This handout follows a small protein binder, 64 residues long, modelled against 2,3-dehydroadipyl-CoA hydratase, a bacterial enzyme. Every structure and every verdict on binding here is computed, and none has been measured in the laboratory.

Target: MALTTYDRMDYYTVVCGRKESSNVSRTFPKPVIAAVEGLALGGGCEIMMACDIVVAAASARIGVPEVKLGVIPGGGGTQRLIQAIGKPKAMALLLSGDLIPAEQAGEWGLVSRVVPDGQALIEATALAQRIAANSPLAVALAKDAALQALETSLAQGLEHEKRNFYVAIHSADSREGQSAFLGKRTPEFTGE

Starting design: DLLILRVKVEKEEGGIIFNMYLQDDDNIELLQRKFIKNEKEFILFMDYQIEVKKVLRKEFGMKI

Backbone model:
């Protein structure tokens, strides 16, 4: 059953960011975009939910059907699904093992964007390029600050945001960004 | 400058072929090609997800 369900799986993971920013001391992971053309089921859905952004083709089907096999999602699916779409919708998928189409996943906020079939990697790549045009440091700090909301109180998250903001505003990239804006030119970021 | 992990599953005589490619800009490298027989669906399902997660942790820095 599981293999026949996956026999048309085709998906990609795209890292957003400039490689070779090695002159920046950095501990933050790069942005990751999932592009789904076929199925994101079970572990595939868990991998999708661990990504930062998800682009799915219109014909894609998404779910965590592990209960149909007498097990549960073991790669974070029980946790990430509730965080993404809330308890009632997540329980419907977790306990039934039902699959949902990409359009429904988009409406529920499980998928960031739904595109025509064959376009998921193209759109994910274009988005990755737009993100990569920004400061790698600012992108990393924004992602790190946002992820705190999943694990901390609002007050603690706002303190973390303040620290990341002060790092960003005192960076070389912040100075370059402001200079380029005033000069109406394209900024040249280094990740410092 | 993009790093892309491509996972494709193709039907083959008597089973499926799992393919995993790492693309670094225009350079595409086959990381793994594995033939998987259908009779051990649960175990085979877990096996290839483990390999994908290893690459995502190592090359993409994902906490997964």

In its predicted pose, the starting design lays its first strand along a target strand. Binder Val7 and Val9 pair through their backbones with target Tyr11 and Met9, while binder Leu2 reaches Thr125 and Ala128. The second helix rests Val52, Lys53 and Leu56 on target Ile47, and Phe60 on Val14. The C-terminal loop closes the interface around Val32, Ala50 and Cys51. Each round below changes one or two residues of the current best design, called the parent sequence, and compares the result with it.

Problem: The first round makes two substitutions in binder loops, Asp25→Trp and Asn38→Trp. How does the design respond to two large aromatic side chains there?

Solution: The pair is predicted to be highly damaging, so the parent sequence stays as it is. Neither Asp25 nor Asn38 has a steady target contact beforehand, and the model finds no reliable placement for the variant. The contacts therefore don't explain the loss, nor do they show which tryptophan matters more.

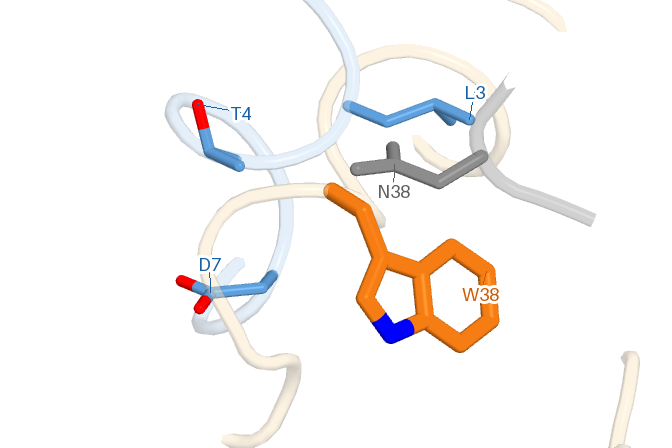
Asn38→Trp, with the variant laid onto the earlier design's pose, near target residues Leu3, Thr4 and Asp7; the old side chain is gray, the new one orange and the target blue. Each close-up shows one of several predicted models, with close polar atoms joined by dashes; the description keeps to bonds found in a majority of the models.

Problem: Leu3→Phe and Leu5→His both fall on the binder's first strand. Can this strand take a larger ring at one position and a more polar one at the other?

Solution: In silico, the double variant underperforms the parent sequence by a wide margin and is dropped. Binder Leu3 sits loosely near target Val14 and Val15, and Leu5 near Tyr12 and Thr13; after the change, no pose can be trusted. Histidine's polarity may suit the strand less well than leucine, but the two effects can't be separated.

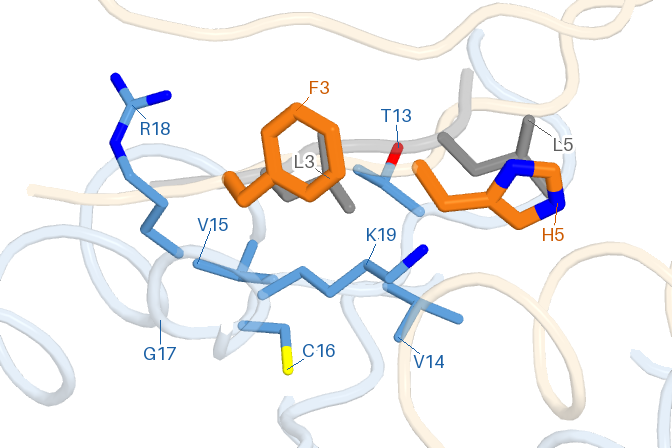
Leu3→Phe and Leu5→His, with target residues Thr13 to Lys19 drawn.

Problem: Tyr48→His lies in a loop and Leu56→His on the second helix. What do two histidines do here?

Solution: A large predicted loss follows, and the parent sequence is kept. Tyr48 has no steady target contact, whereas Leu56 rests on target Ile47. The variant has no dependable pose, but a plausible reason is that histidine is a more polar, poorer partner for isoleucine than leucine is.

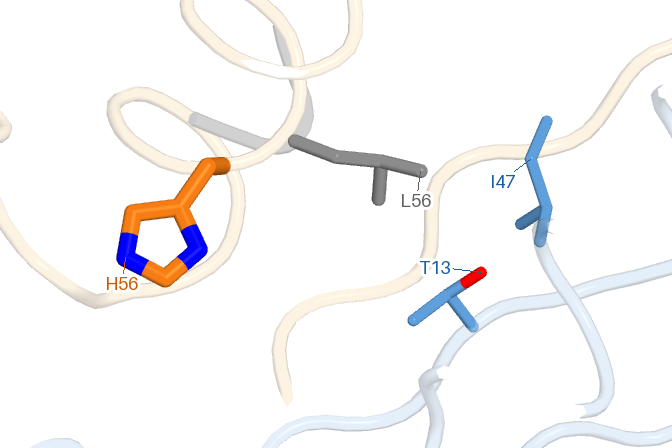
Leu56→His, with the variant laid onto the earlier design's pose, beside target Thr13 and Ile47.

Problem: A single substitution, Val7→Phe, puts an aromatic ring in the middle of the first strand. Does the extra size help or hurt?

Solution: It is predicted to improve binding, and the variant becomes the new parent sequence. Residue 7 keeps its backbone pairing with target Tyr11 and still packs against that residue, but phenylalanine also touches Ile47. Elsewhere, binder Asp47 gains a hydrogen bond to the backbone of Gly43, though it now lies near the like-charged Glu46 and Glu66. Contacts from Lys8, Gln49 and Lys53 are lost. The larger nonpolar surface at position 7 probably accounts for some of the gain.

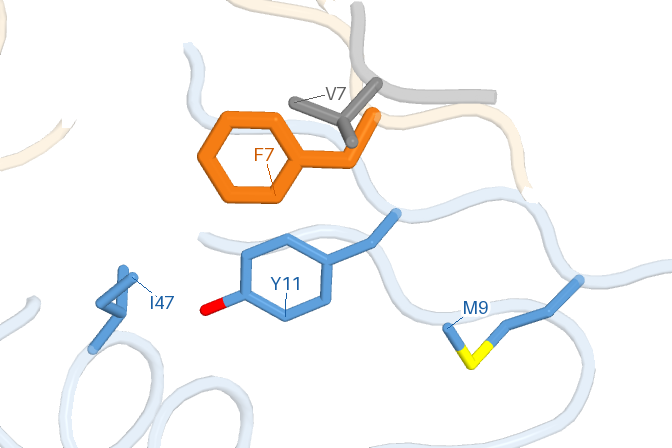
Val7→Phe, with target Met9, Tyr11 and Ile47.

Problem: The next round combines Val9→Phe on the first strand with Lys53→Tyr on the second helix. Do two more aromatic residues suit the interface?

Solution: The combination is predicted to bind worse, and the parent sequence stands. Phe9 still packs on target Met9 but swaps its backbone pairing there for a backbone hydrogen bond to Asp10. Tyr53 gains contact with Thr13 and Ile47. The whole pose shifts, however, and binder Arg6 loses its salt bridge with Asp10, while Leu56 and Phe60 lose their packing on Ile47 and Val14. Losing that charge pairing may outweigh the new contacts.

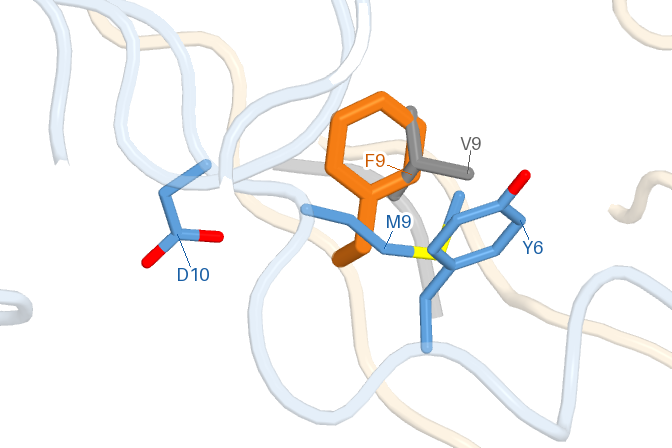
Val9→Phe, with target Tyr6, Met9 and Asp10.

Problem: Phe18→Tyr, on the second strand, adds just one hydroxyl group. Is so small a change noticeable?

Solution: Yes: it is predicted to impair binding, and the parent sequence is retained. Residue 18 has no steady target contact before or after. Phe7 loses its touch on target Ile47, while Ile64 gains one on Ala50. These small shifts don't clearly explain the result.

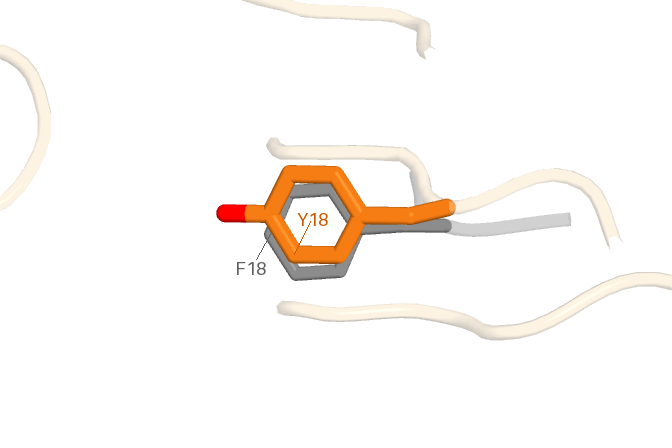
Phe18→Tyr, at a position with no target residue close enough to be drawn.

Problem: Leu2→Lys and Leu5→Ala change two leucines on the first strand, one to a charged residue and one to a small one. How much does the strand depend on them?

Solution: Together they bring a predicted loss, so neither is carried forward. Leu2 packs on target Cys16, Thr125 and Ala128; Lys2 keeps only Thr125. Leu5 pairs through its backbone with Thr13, and Ala5 merely sits near it. The pose also shifts, costing the salt bridge from Arg6 to Asp10 and the backbone pairing of Val9 with Met9. A charged lysine is probably a poor match for the largely nonpolar patch that Leu2 occupies.

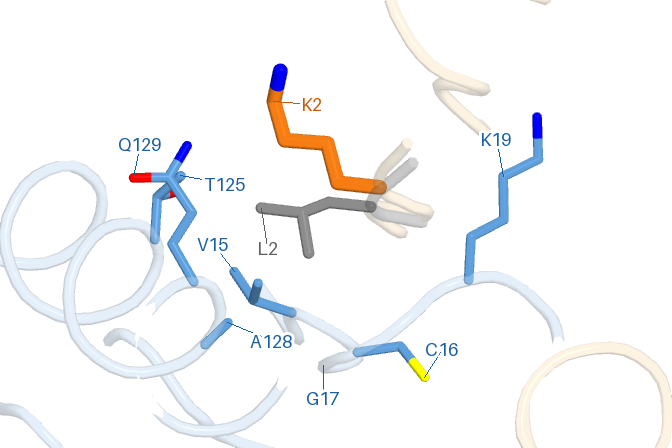
Leu2→Lys, with target Val15, Cys16, Gly17, Lys19, Thr125, Ala128 and Gln129.

Problem: Asp1→Gly removes a negative charge from the binder's first residue. Does that charge matter?

Solution: Hardly, by this prediction: the substitution is tolerated, with binding expected to be about the same. With no gain to show, it isn't adopted. Asp1 lies loosely near target Gly17, Arg18 and Lys19, and Gly1 near the first two. The contact is slight to begin with, which may be why losing the charge costs so little, even beside two positive residues.

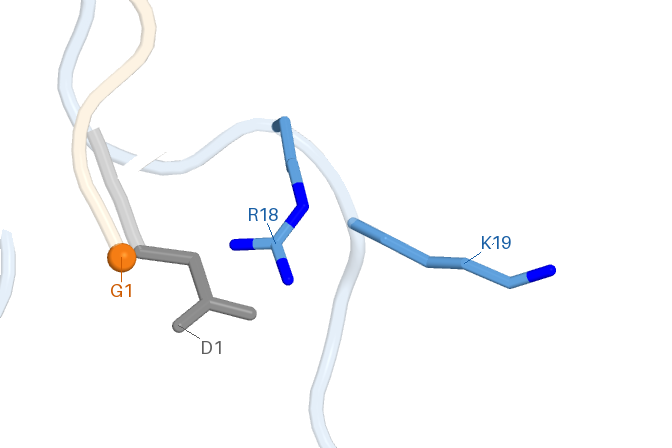
Asp1→Gly, beside target Arg18 and Lys19.

Problem: Leu3→Phe returns, this time with Val52→Leu on the second helix. Does the new partner change the picture?

Solution: The variant is predicted to bind much worse, and the parent sequence remains. Leu52 gains packing on target Ile47, but Phe3 moves its backbone pairing from Val15 to Cys16. Phe7 loses Ile47, and binder Phe42 loses target Leu3. The bulkier ring may disturb how the strand lines up, though the pairing leaves this unproven.

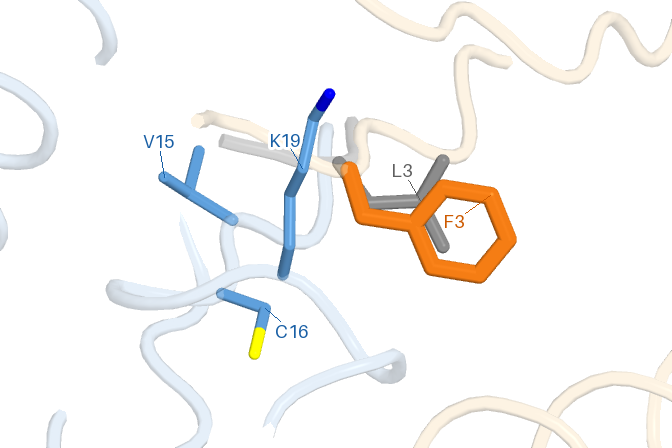
Leu3→Phe, with target Val15, Cys16 and Lys19.

Problem: Asp47→His, on the first helix, takes away an acid that lies near target acids. It comes with Val52→Leu. Is the trade worthwhile?

Solution: In silico, the pair underperforms, and the parent sequence holds its place. Asp47 sits close to Glu46 and Glu66, yet it also bonds to the backbone of Gly43. His47 escapes the like charges but loses that hydrogen bond, packing on Gly74 instead. Leu52 again packs on Ile47, while Arg6 loses its salt bridge with Asp10. The lost polar contacts may matter more than the relief of repulsion.

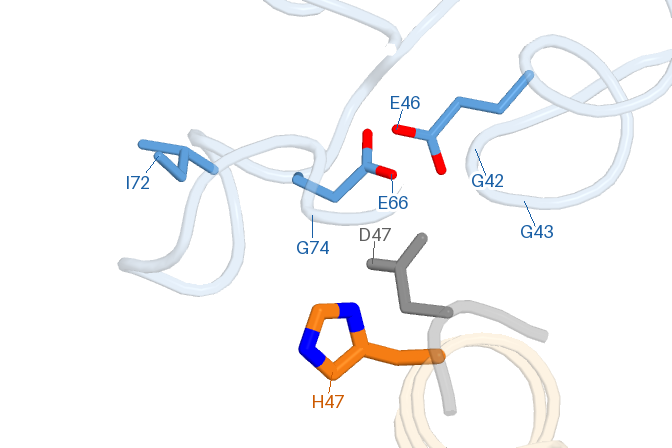
Asp47→His, with target Gly42, Gly43, Glu46, Glu66, Ile72 and Gly74.

Problem: Ile4→Met and Val9→Ser both lie on the first strand. One exchanges nonpolar side chains, and the other brings in a small polar one. What is the net effect?

Solution: The double substitution outperforms the parent sequence in silico and replaces it. Met4 packs on target Leu121 rather than on Tyr12 and Val14. Ser9 gives up valine's packing and backbone pairing at Met9, but its side chain bonds to the Met9 backbone. Phe42 also gains packing on Leu41. Serine's ability to hydrogen-bond may help, but the gain can't be assigned to either change alone.

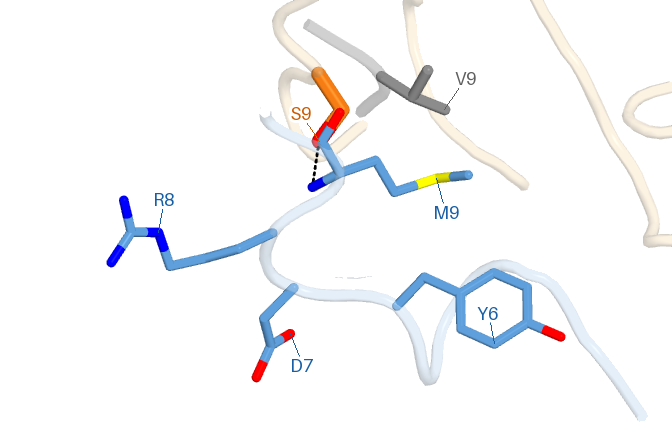
Val9→Ser, with target Tyr6, Asp7, Arg8 and Met9.

Problem: Phe7→Ile puts a branched aliphatic residue where the aromatic ring now sits, and Lys53→Ala trims the second helix. Is the ring needed?

Solution: The result is a predicted loss, and both changes are set aside. Ile7 pairs with and packs on target Tyr11 and Tyr12, so the strand contact itself survives. Lys53 has only a loose contact with Gly75, which alanine loses. On the first helix, Phe42, Ile43 and Met46 lose their packing on Leu41, Leu69 and Gly43. The missing aromatic surface may contribute, but Lys53→Ala clouds the reading.

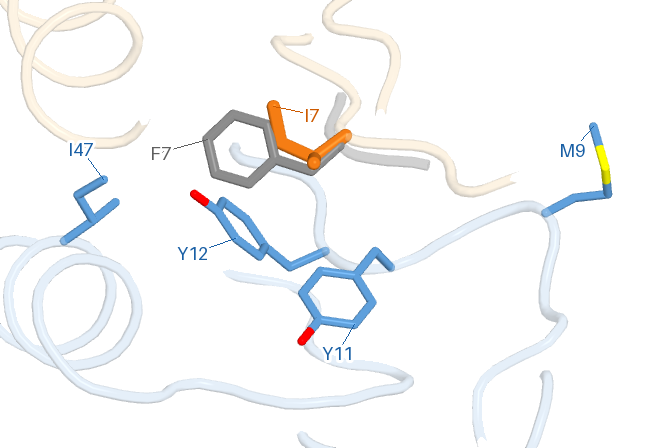
Phe7→Ile, with target Met9, Tyr11, Tyr12 and Ile47.

Problem: Ile16→Asp, on the second strand, swaps a nonpolar side chain for a charged one. Asp25→Glu, in a loop, keeps its charge and adds length. How does the interface take this?

Solution: The pair is predicted to be advantageous and gives a new parent sequence. Ile16 packs on target Leu3 and Met9; Asp16 instead hydrogen-bonds to Thr4. Position 25 has no steady target contact in either form, while Phe42 gains packing on Tyr11. The new polar contact is a reasonable partial explanation, although the two substitutions are never tested apart.

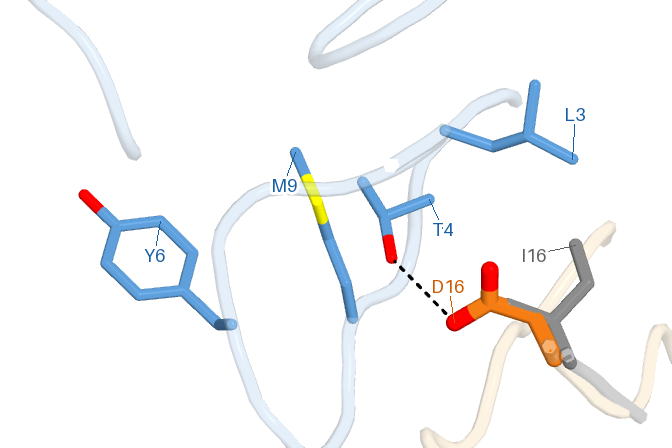
Ile16→Asp, with target Leu3, Thr4, Tyr6 and Met9.

Problem: Arg6→Phe removes a positive charge from the first strand, and Gly61→Met adds bulk near the C-terminus. Can the design do without that arginine?

Solution: Binding is predicted to be severely impaired, and the parent sequence is unchanged. Arg6 forms a salt bridge with target Asp10 and packs on Thr13, while Gly61 lies only loosely near Pro29. The variant settles into no credible pose. Phenylalanine can't replace the salt bridge, which may be part of the cause.

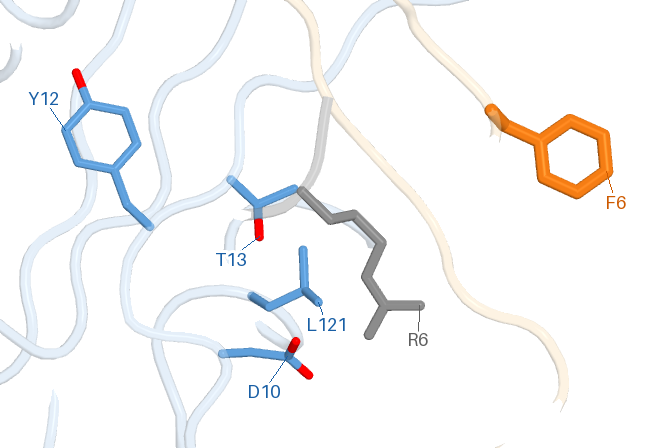
Arg6→Phe, with the variant laid onto the earlier design's pose, near target Asp10, Tyr12, Thr13 and Leu121.

Problem: Leu3→Ala shortens a strand residue, and Glu59→Ala removes a charge from the second helix. What does the trimming do?

Solution: The prediction is a heavy loss, and the parent sequence goes on unaltered. Leu3 pairs through its backbone with target Cys16 and packs on Cys16 and Arg18. Glu59 is only loosely near Cys16. No firm pose emerges for the variant. Alanine offers much less nonpolar surface than leucine, a likely but unisolated factor.

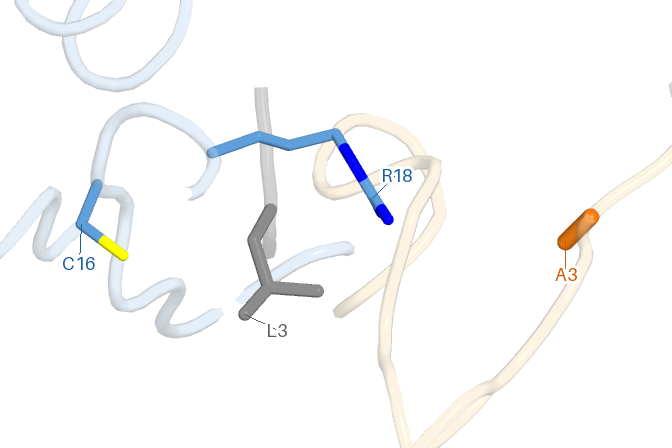
Leu3→Ala, with the variant laid onto the earlier design's pose, beside target Cys16 and Arg18.

Problem: Leu3→Tyr places a polar aromatic residue on the first strand, and Met46→Thr shortens a side chain on the first helix. Does position 3 accept tyrosine?

Solution: Not in this pairing, which is predicted to be strongly damaging and is rejected. Tyr3 packs on target Gly17, Arg18 and Lys19 but loses the backbone pairing with Cys16. Thr46 loses Met46's packing on Gly43. The pose shifts, and Leu2 and Met4 give up contacts with Val15, Thr125 and Thr13. Tyrosine's size may push the strand out of line.

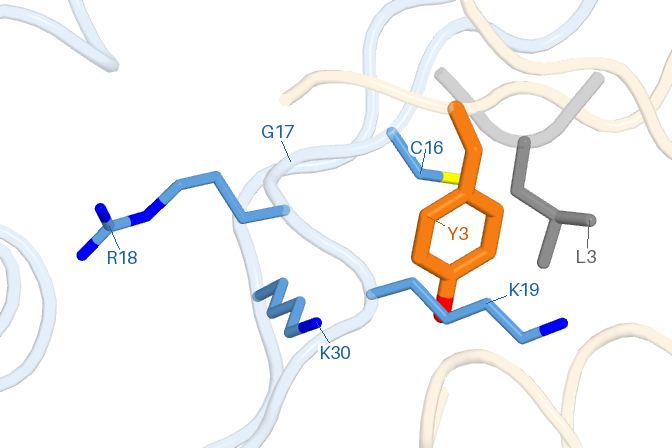
Leu3→Tyr, with target Cys16, Gly17, Arg18, Lys19 and Lys30.

Problem: Glu39→Trp, on the first helix, stands alone. Does a large ring suit a spot near several nonpolar target residues?

Solution: It is predicted to bind far worse than the parent sequence, which is kept. Glu39 lies loosely near target Met1, Leu3, Leu41 and Leu99, and the variant has no trustworthy pose. Tryptophan's bulk may be too much here, but the contacts can't confirm it.

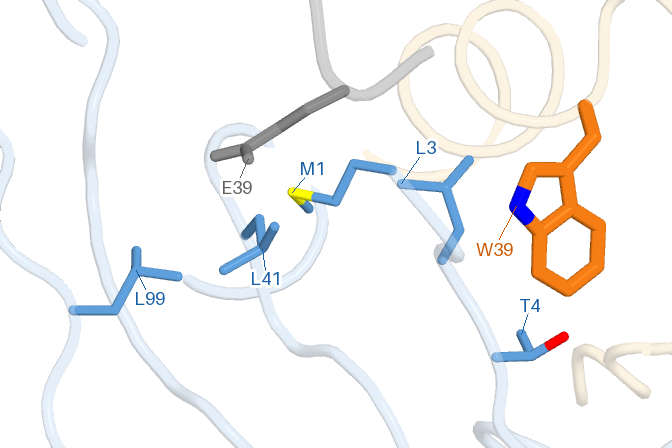
Glu39→Trp, with the variant laid onto the earlier design's pose, near target Met1, Leu3, Thr4, Leu41 and Leu99.

The overall best is therefore the parent sequence set by Ile16→Asp and Asp25→Glu, which also carries Val7→Phe, Ile4→Met and Val9→Ser. It is predicted to bind far better than the starting design.

Final design: DLLMLRFKSEKEEGGDIFNMYLQDEDNIELLQRKFIKNEKEFILFMDYQIEVKKVLRKEFGMKI

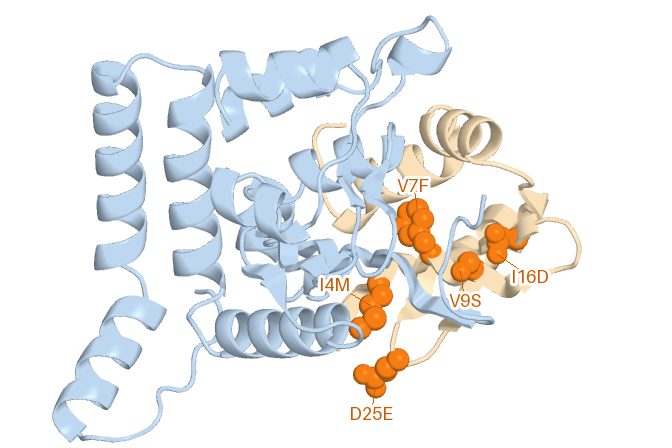
The whole final complex, with the target in pale blue, the binder in pale orange and the side chains that differ from the start as orange spheres.

What does this target want from a binder? The predictions favor a first strand that pairs closely with target residues 9 to 18. Position 3 looks best as leucine: phenylalanine, alanine and tyrosine all come out far worse, though always alongside another change. Leucine also looks preferable at positions 2 and 5, and arginine at 6, where it meets Asp10. Position 7 favors an aromatic side chain against Tyr11, the clearest lesson because Val7→Phe is tested alone. Methionine at 4, serine at 9 and aspartate at 16 belong to favorable pairs, so their separate worth is open.

On the helices, nonpolar side chains suit the surface around Ile47, Leu69 and Val14, with Leu56 and Phe60 prominent among them. Asp47 keeps a useful bond to Gly43 despite its acidic neighbors. Phe18 is best left alone, while position 1 is forgiving. The predictions advise against tryptophan at 39, and they give reason for caution about polar or charged residues in the nonpolar patches and about extra bulk along the paired strand.